Our target is a tail fiber assembly protein from Proteus terrae: MIFFSKTENGFFDTDAHKYELPHDVVEIDETSYKNIISQHKNYGFLISSNDDGFPILIDTSIEQKKAENISFLSSELDRTEDAIKKLKRVIDRNIATEEERQHFDDLEVYSIELMRVRNQDGFPLKATFPNLPAWFK

We start from this antibody Fv: VH: QVQLVQSGAEVKKPGSSVKVSCKVSGGTSSRLYINWVRQAPGQGLEWMGRINLTSGLKNYAQKFQGRVTITADESTSTAYMELSSLRSEDTAVYYCARNDNLDALDIWGQGTMVTVSS VL: DIQMTQSPSSLSASVGDRVTITCQASQDIFFLVNWYQHKPGKAPNLLISDASKLQTGVPSRFSGSGSGTHFTFTISSLQPEDIATYYCQHSFSLPPYTFGQGTKLEIK

Structure prediction before any mutation:
């Protein structure tokens, strides 16, 4: 019998041996085993698990796109907040130039729009990012 | 780069035990197993057992069941193989090798010579 | 346990020869066979995984094929540095990972 363990992310065949199995194993049939192994080894799909602990195949290009969008959002939020903090010092001391005040206002809008990206339908696979202020490269 | 570094050569008397270490450097994951494989002079490769460094899940070859104990210390990323009741036939080079659960043994330690003689 | 039987046990060939080693599994193991090269004084070296996948850095003269119960390993043009013992190993069932008994390759 073939078993899959979510915690080990791997397969065990108890008919070949009598030994310790992970506590979270689920049984799968041999046809499913061979298909999953073939897709992983020959076509580069990632083996993962669903909430019930059964093995599933993930297209690695999908996971890469999700990771890219999450990383970009995090990076843009961080650098935008850092820039806002710097400009807020001159704004709070009432010594900001007109250009510095406009840049602060631009970044505040940009930051708000960035924070809303994670609420978009299909995020993180799909993401539409706000327009970057032209001066904030 | 991942490397497996084993403890040094040992000379043992019959009836004693030997414990060989295998330290993993360069990163690990919860899917990695450390396998123990030996080669006696003039003989082929012989798989002895394995352990998952994170979960402690282990499997032994039937031939060695009862004489081999494989353990791991996750905090030091080190696996150990202890072979008891040594006989002259246990003279061999002992290797550790890793696999990601489904994959071949792609990275091997340098080997540890264990000599059992009176 | 799944038994892996190699043939021949030893082989002598000349530089430039095509060398073929076979491995028979006691049950259907899909394509889940690996091939290792082992030279005296060195650790074993994975050459081919999953019947036919050549490992990075391994010369293209090495190849493998097969599925089910019958597998072959081929060196298309033998070189002096290919003197070694070669092992097949299955990865179909989790432990034990049984090795074939090995094929000792010598140069005439």
């Amino acid at each position: 019998m073939i078993f899959f363990s979510k915690t080990e992310n791997g397969f065990f065949d108890t008919d070949a041996h009598k030994y310790e199995l992970p506590h979270d194993v689920v049984e799968i049939d041999e046809t499913s085993y061979k298909n999953i192994i073939s897709q992983h080894k020959n076509y580069g799909f990632l083996i993962s698990s669903n909430d019930d602990g059964f093995p599933i195949l993930i297209d690695t290009s999908i996971e890469q796109k999700k990771a890219e969008n999450i990383s970009f959002l995090s990076s843009e939020l961080d650098r935008t907040e850092d820039a806002i903090k710097k400009l807020k010092r001159v704004i709070d001391r009432n010594i900001a130039t007109e250009e510095e005040r406009q840049h602060f206002d631009d970044l505040e809008v940009y930051s708000i729009e960035l924070m809303r990206v994670r609420n978009q339908d299909g995020f993180p696979l799909k993401a539409t990012f706000p327009n970057l202020p032209a001066w904030f490269k | 780069q991942v490397q497996l570094v084993q403890s040094g050569a040992e000379v043992k008397k019959p009836g004693s035990s030997v414990k060989v270490s295998c330290k993993v450097s360069g990163g690990t994951s919860s899917r990695l197993y450390i396998n123990w494989v030996r080669q006696a002079p003039g003989q082929g490769l012989e798989w002895m057992g394995r352990i998952n460094l994170t979960s402690g899940l282990k499997n032994y070859a039937q031939k060695f069941q009862g004489r081999v104990t494989i353990t791991a210390d996750e905090s030091t990323s080190t696996a150990y193989m202890e072979l008891s009741s040594l006989r002259s036939e246990d003279t061999a080079v002992y290797y550790c090798a890793r696999n990601d659960n489904l994959d071949a043994l792609d990275i091997w330690g340098q080997g540890t010579m264990v000599t059992v003689s009176s | 346990d799944i038994q892996m039987t190699q043939s021949p046990s030893s082989l002598s060939a000349s530089v430039g020869d095509r060398v073929t080693i076979t491995c028979q599994a006691s049950q259907d193991i899909f394509f889940l066979v690996n091939w290792y090269q082992h030279k005296p004084g060195k650790a074993p070296n994975l050459l081919i995984s999953d019947a036919s996948k050549l490992q990075t850095g391994v010369p293209s003269r090495f190849s493998g094929s097969g599925s089910g119960t019958h597998f072959t390993f081929t060196i298309s043009s033998l070189q002096p540095e290919d003197i070694a013992t070669y092992y097949c190993q299955h990865s179909f069932s989790l432990p034990p990972y049984t090795f074939g008994q090995g094929t000792k390759l010598e140069i005439k």

Antibody residues carry the label HC or LC, for heavy or light chain, and unlabelled residues are the target's. Numbering runs sequentially along each chain.

One part of the site consists of strands and loops. Here E8 takes hydrogen bonds from HC Y33, HC N52 and HC S55, the rings of F11 and F12 meet LC L94, and H17 and Y19 lie against the prolines of CDR-L3. The other part is helical, with K34 forming a salt bridge to LC D28, and K41 pairing with LC D50 and HC D103. All the structures and binding changes we discuss are computed by a model that judges predicted interfaces, and none is measured.

Our first candidate combines HC Y33L with LC L94P, and predicted binding is far weaker than for the starting design, our baseline. Leucine has no hydroxyl to offer E8, while proline replaces the side chain resting on F11 and F12 and constrains the backbone. Either could be costly, but the model cannot place this candidate reliably, so its contacts are unknown.

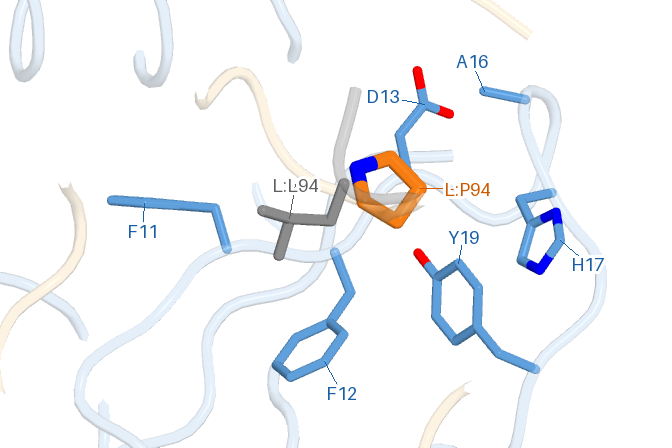
LC L94P near F11, F12, H17 and Y19, with the old side chain in gray, the new one in orange and target residues in blue. Dashes in these pictures mark polar contacts in a single prediction; the text goes by what most predictions agree on, which may be fewer bonds.

Next is HC S29F, which is predicted to be neutral. Neither serine nor phenylalanine makes lasting contact with the target from this CDR-H1 position, so the added ring presumably has nothing to bind. The baseline stays.

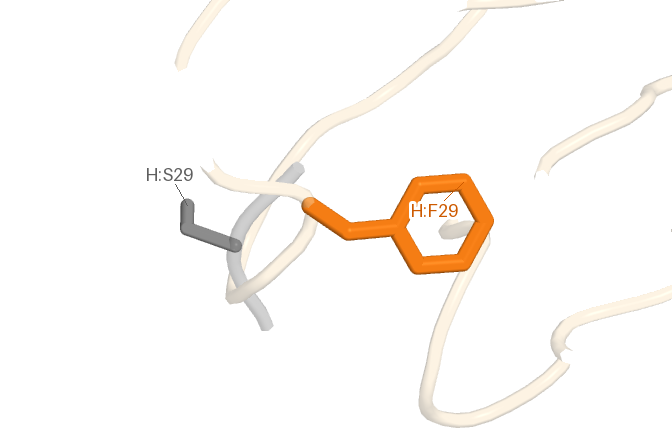
HC S29F, with no target residue near enough to draw.

With LC D28Q and LC D50S together, computed binding goes down sharply. These aspartates, in CDR-L1 and CDR-L2, pair with K34 and K41 respectively, and both replacements are uncharged. No dependable structure emerges. Lost charge pairing is the likely explanation, although we cannot say which aspartate matters more.

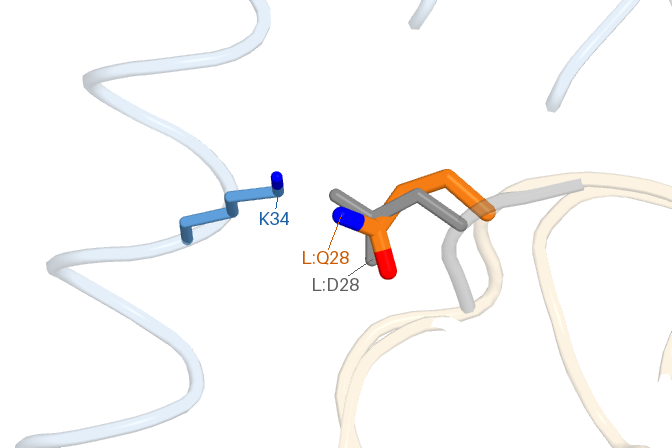
LC D28Q beside K34, with the candidate laid onto the baseline's pose.

Now take HC Y33T with LC P96G. This candidate comes out far behind in the prediction. Threonine keeps a hydroxyl but is probably too short to reach E8, and glycine removes the ring that sits against H17 while loosening CDR-L3. These are inferences from the old contacts, since the new binding mode is uncertain.

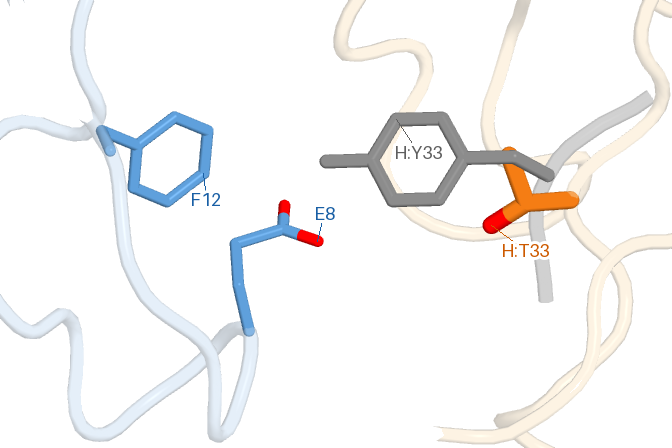
HC Y33T near E8 and F12, superimposed on the baseline's pose.

LC P95Q, on its own, is predicted to be deleterious. The proline lies against Y19, and its backbone hydrogen-bonds to H17. With glutamine, the model settles on no convincing arrangement. A long polar side chain may fit this turn of CDR-L3 poorly.

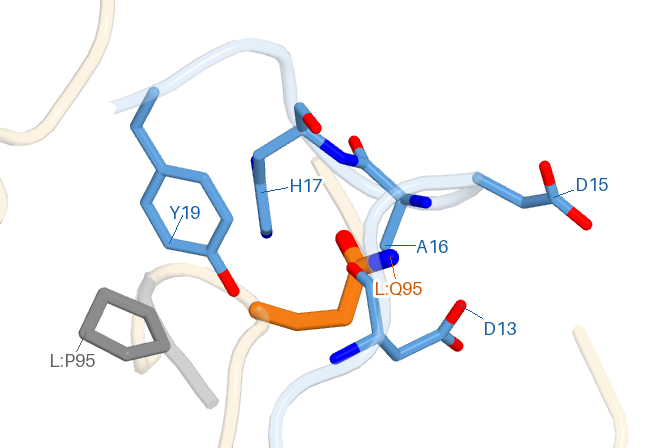
LC P95Q near D13, H17 and Y19, laid onto the baseline's pose.

The next candidate pairs HC L57F with LC F92Y, and predicted binding is stronger. In CDR-H2, phenylalanine keeps leucine's contacts with E8, F12, E20 and P22 and also reaches L21. In CDR-L3, tyrosine still rests on the target's Y33, but a hydrogen bond to E30 replaces the backbone bond to that residue. Neighboring LC S93 also comes to lie against Y33. Broader packing and the new hydroxyl may each help, and both edits enter the baseline.

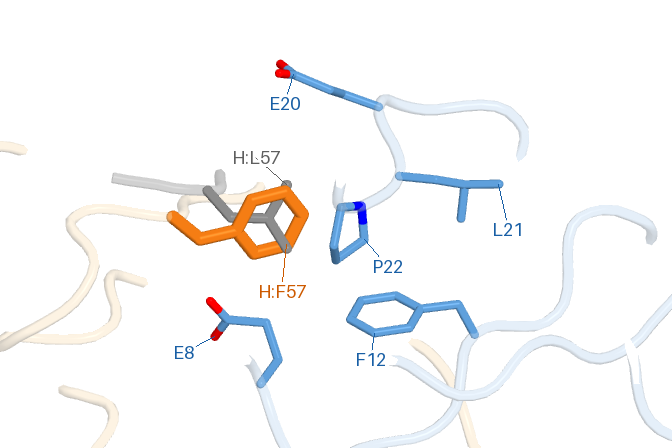
HC L57F among E8, F12, E20, L21 and P22.

Adding HC R31Y and HC N101I gives what is expected to be a weaker binder. Tyrosine touches E8 as well as arginine's partner, N9. Isoleucine, in CDR-H3, trades a hydrogen bond to the N9 backbone for packing against N9, G10, F11 and I47. Meanwhile LC F30 and LC F31 lose touch with S38. Perhaps the extra packing fails to repay the lost bond and the shift along the helix. We keep neither edit.

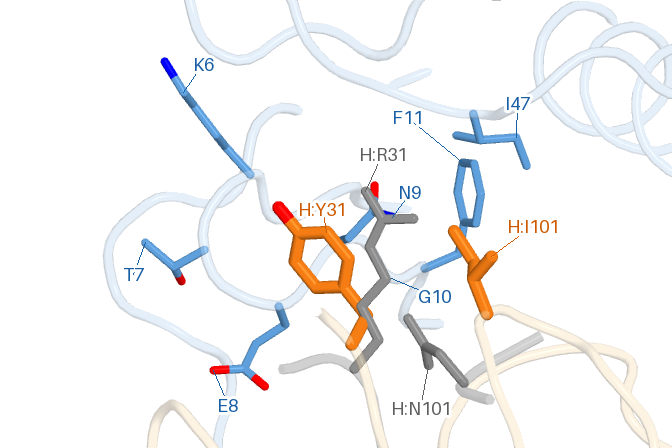
HC N101I and HC R31Y with E8, N9, G10, F11 and I47.

What about HC L102Y with LC S93P? Computed binding hardly moves. Where leucine touches F11, tyrosine spreads across N9, G10, F11, I37, H40 and I47 and bonds to the strand's backbone, while keeping its own backbone bond to K41. Proline adds contact with F12 and bonds through its backbone to D13 instead of Y33, and LC L32 loses I37. The richer contacts do not explain the flat result, and the baseline stands.

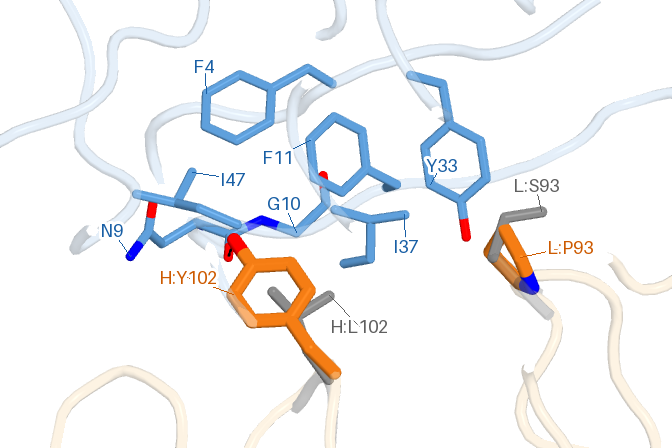
HC L102Y and LC S93P with N9, G10, F11, Y33, I37 and I47.

At the same positions, HC L102I with LC S93D comes out about level in the prediction. Isoleucine leans on I37 and K41 in place of F11. Aspartate leaves F11 and Y33 to hydrogen-bond with H17, Y19 and the D13 backbone, while LC Y92 loses its bond to E30. Gains and losses may cancel, and neither edit is retained.

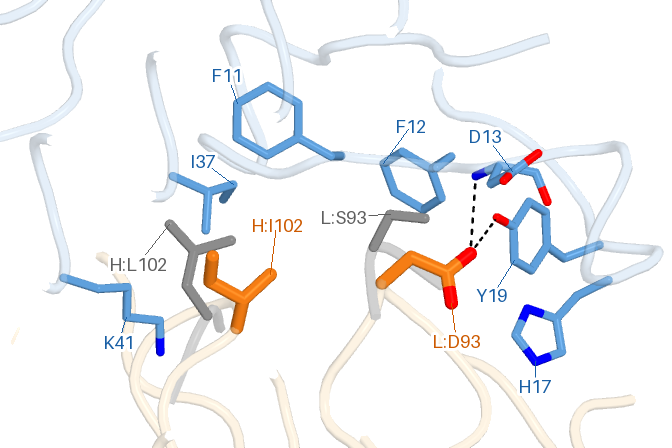
HC L102I and LC S93D with F11, D13, H17, Y19, I37 and K41.

Then come HC N99Q and LC P95S, and computed binding goes up. HC position 99 has no stable target contact before or after. LC P95 has none in the current baseline either, and serine only grazes H17. Around them, LC D1 gains a hydrogen bond to H17, LC Y92 meets D13 and LC L94 meets G10, while HC F57 lets go of E20 and L21 and the E30 bond disappears. A small serine may let CDR-L3 resettle in a way the earlier glutamine could not, but we cannot separate the two edits. Both are carried forward.

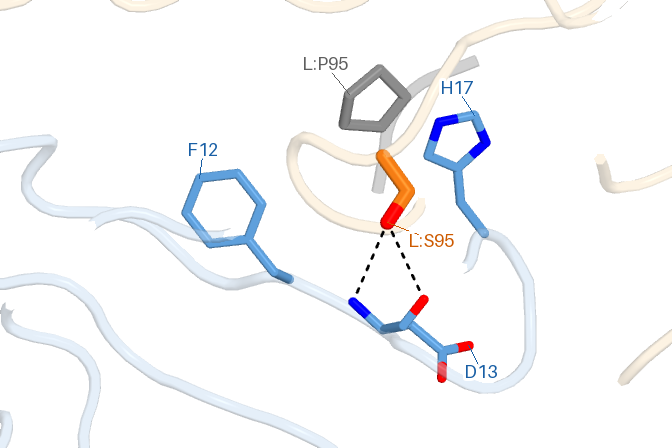
LC P95S near F12, D13 and H17.

HC L102R with LC F31L is predicted to be strongly deleterious. Arginine retains the backbone bond to K41 and adds contacts with it, but brings a positive charge toward that lysine. In CDR-L1, phenylalanine covers S38 and K41, whereas leucine merely brushes N42. LC K53 also loses its bond to the K41 backbone, and LC S93 its bond to Y33. Lost aromatic packing and charge repulsion are both plausible causes.

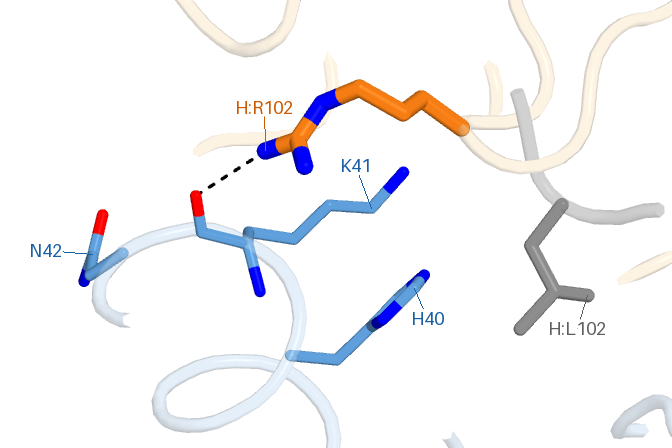
HC L102R near H40, K41 and N42, with the old binder laid onto the new pose.

The single edit LC S93V comes out ahead in the prediction. Valine preserves serine's backbone bond to Y33 and nestles against F11, F12, D13 and Y33, while LC L94 gains a backbone bond to Y19. A compact nonpolar side chain seems to suit this aromatic patch. Proline reached it too, but gave up the Y33 bond, and came with a second edit on a different baseline. Valine joins the baseline.

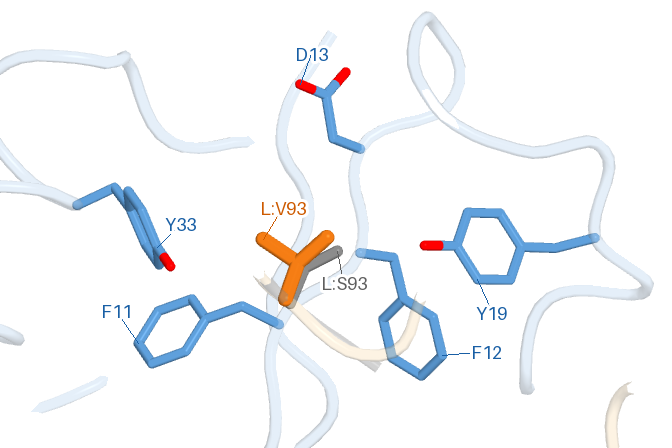
LC S93V among F11, F12, D13, Y19 and Y33.

With HC Y33R and LC K53R, predicted binding is essentially unchanged. HC R33 replaces tyrosine's hydrogen bond to E8 with a salt bridge and a bond to its backbone, and LC R53 holds the K41 backbone just as lysine does. HC D103 gains a salt bridge to K41, but the backbone bonds from LC V93 to Y33 and LC L94 to Y19 go. Arginine appears to be a workable partner for E8, though we keep neither edit.

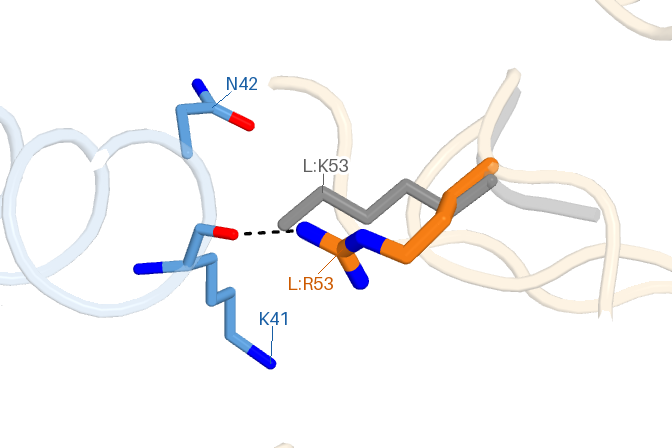
LC K53R beside K41 and N42.

HC A104P leaves computed binding about where it is. Neither residue engages the target consistently from this part of CDR-H3. Nearby, HC N101 switches its hydrogen bonding from H40 to N9, and a few other contacts come and go, apparently in an even trade. Alanine stays.

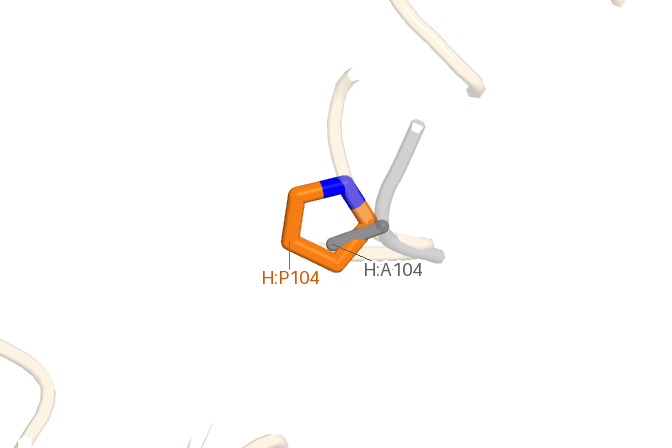
HC A104P, with no target residue within drawing range.

For LC Q27M with LC P96Q, predicted binding is weaker. Methionine turns a glancing contact with A16 into packing, but the new glutamine only skims H17, where proline sits snugly. LC V93 and LC L94 lose their backbone bonds to Y33 and Y19. That suggests a disturbed CDR-L3, although either edit could contribute.

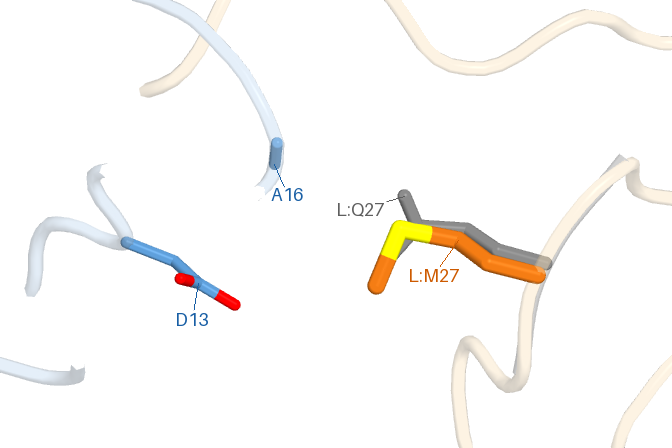
LC Q27M beside D13 and A16.

HC T54I is neutral in the prediction. This CDR-H2 position lies between residues that bond to E8, yet neither threonine nor isoleucine holds a target contact. HC L102 picks up packing on K41 to no evident effect, and the baseline is unchanged.

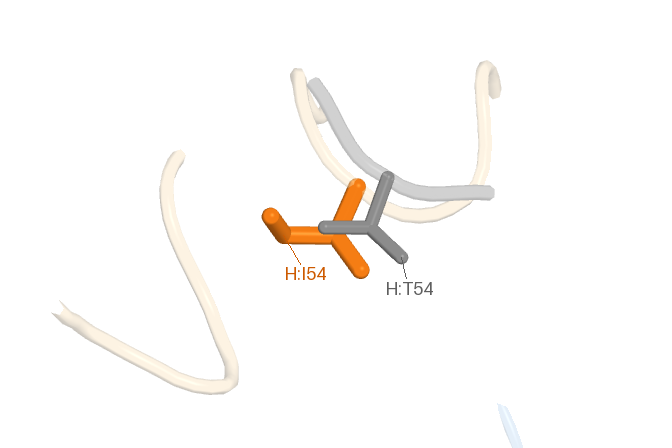
HC T54I, with no target residue close enough to show.

Combining HC R31Y with HC F57Q yields what is expected to be a much weaker binder. The edits replace the arginine lying against N9 and the ring covering E8, F12 and P22, and the resulting complex is too uncertain to read. Polar glutamine is probably a poor match for F12 and P22, but HC R31Y also appears in an earlier candidate that falls behind, so the blame remains open.

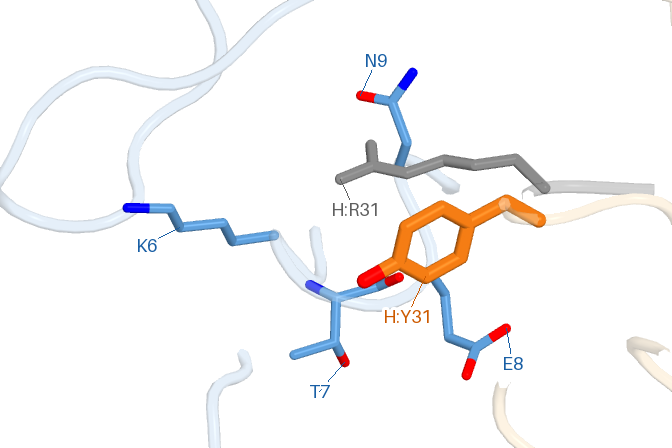
HC R31Y near K6, T7, E8 and N9, superimposed on the baseline's pose.

The best design overall carries HC L57F, HC N99Q, LC F92Y, LC S93V and LC P95S. Its predicted binding is far stronger than the starting design's, and its interface is modelled with confidence.

Here is its sequence: VH: QVQLVQSGAEVKKPGSSVKVSCKVSGGTSSRLYINWVRQAPGQGLEWMGRINLTSGFKNYAQKFQGRVTITADESTSTAYMELSSLRSEDTAVYYCARQDNLDALDIWGQGTMVTVSS VL: DIQMTQSPSSLSASVGDRVTITCQASQDIFFLVNWYQHKPGKAPNLLISDASKLQTGVPSRFSGSGSGTHFTFTISSLQPEDIATYYCQHSYVLSPYTFGQGTKLEIK

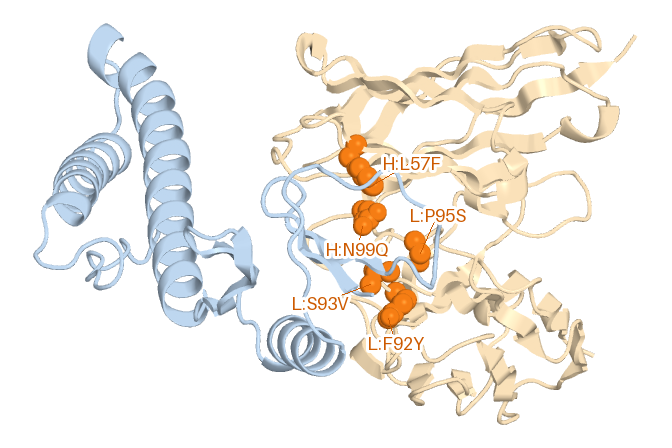
The whole final complex, with the target in pale blue, the binder in pale orange and side chains that differ from the start as orange spheres.

So what does this target want? Around F11, F12 and Y33, the predictions favor a closely fitted CDR-L3, with aromatic LC Y92, nonpolar LC V93 and LC L94, small LC S95, and LC P96 against H17. Of the retained edits, only the valine shows its benefit alone. They also favor an aromatic ring at HC 57, over F12 and P22, and a long hydrogen-bond donor at HC 33 to join HC N52 and HC S55 around E8. Along the helix, they favor keeping LC D28 and LC D50 opposite the lysines, with LC F30, LC F31 and LC L32 supplying the packing.

With the caution that most edits come in pairs, the predictions argue against removing those acids, shortening HC Y33, or giving up the rings at HC 57 and LC 31. Candidates also fall behind with glutamine at LC 95 or 96, tyrosine at HC 31, isoleucine at HC 101 or arginine at HC 102. Hydrophobic bulk that never reaches the target brings no predicted gain.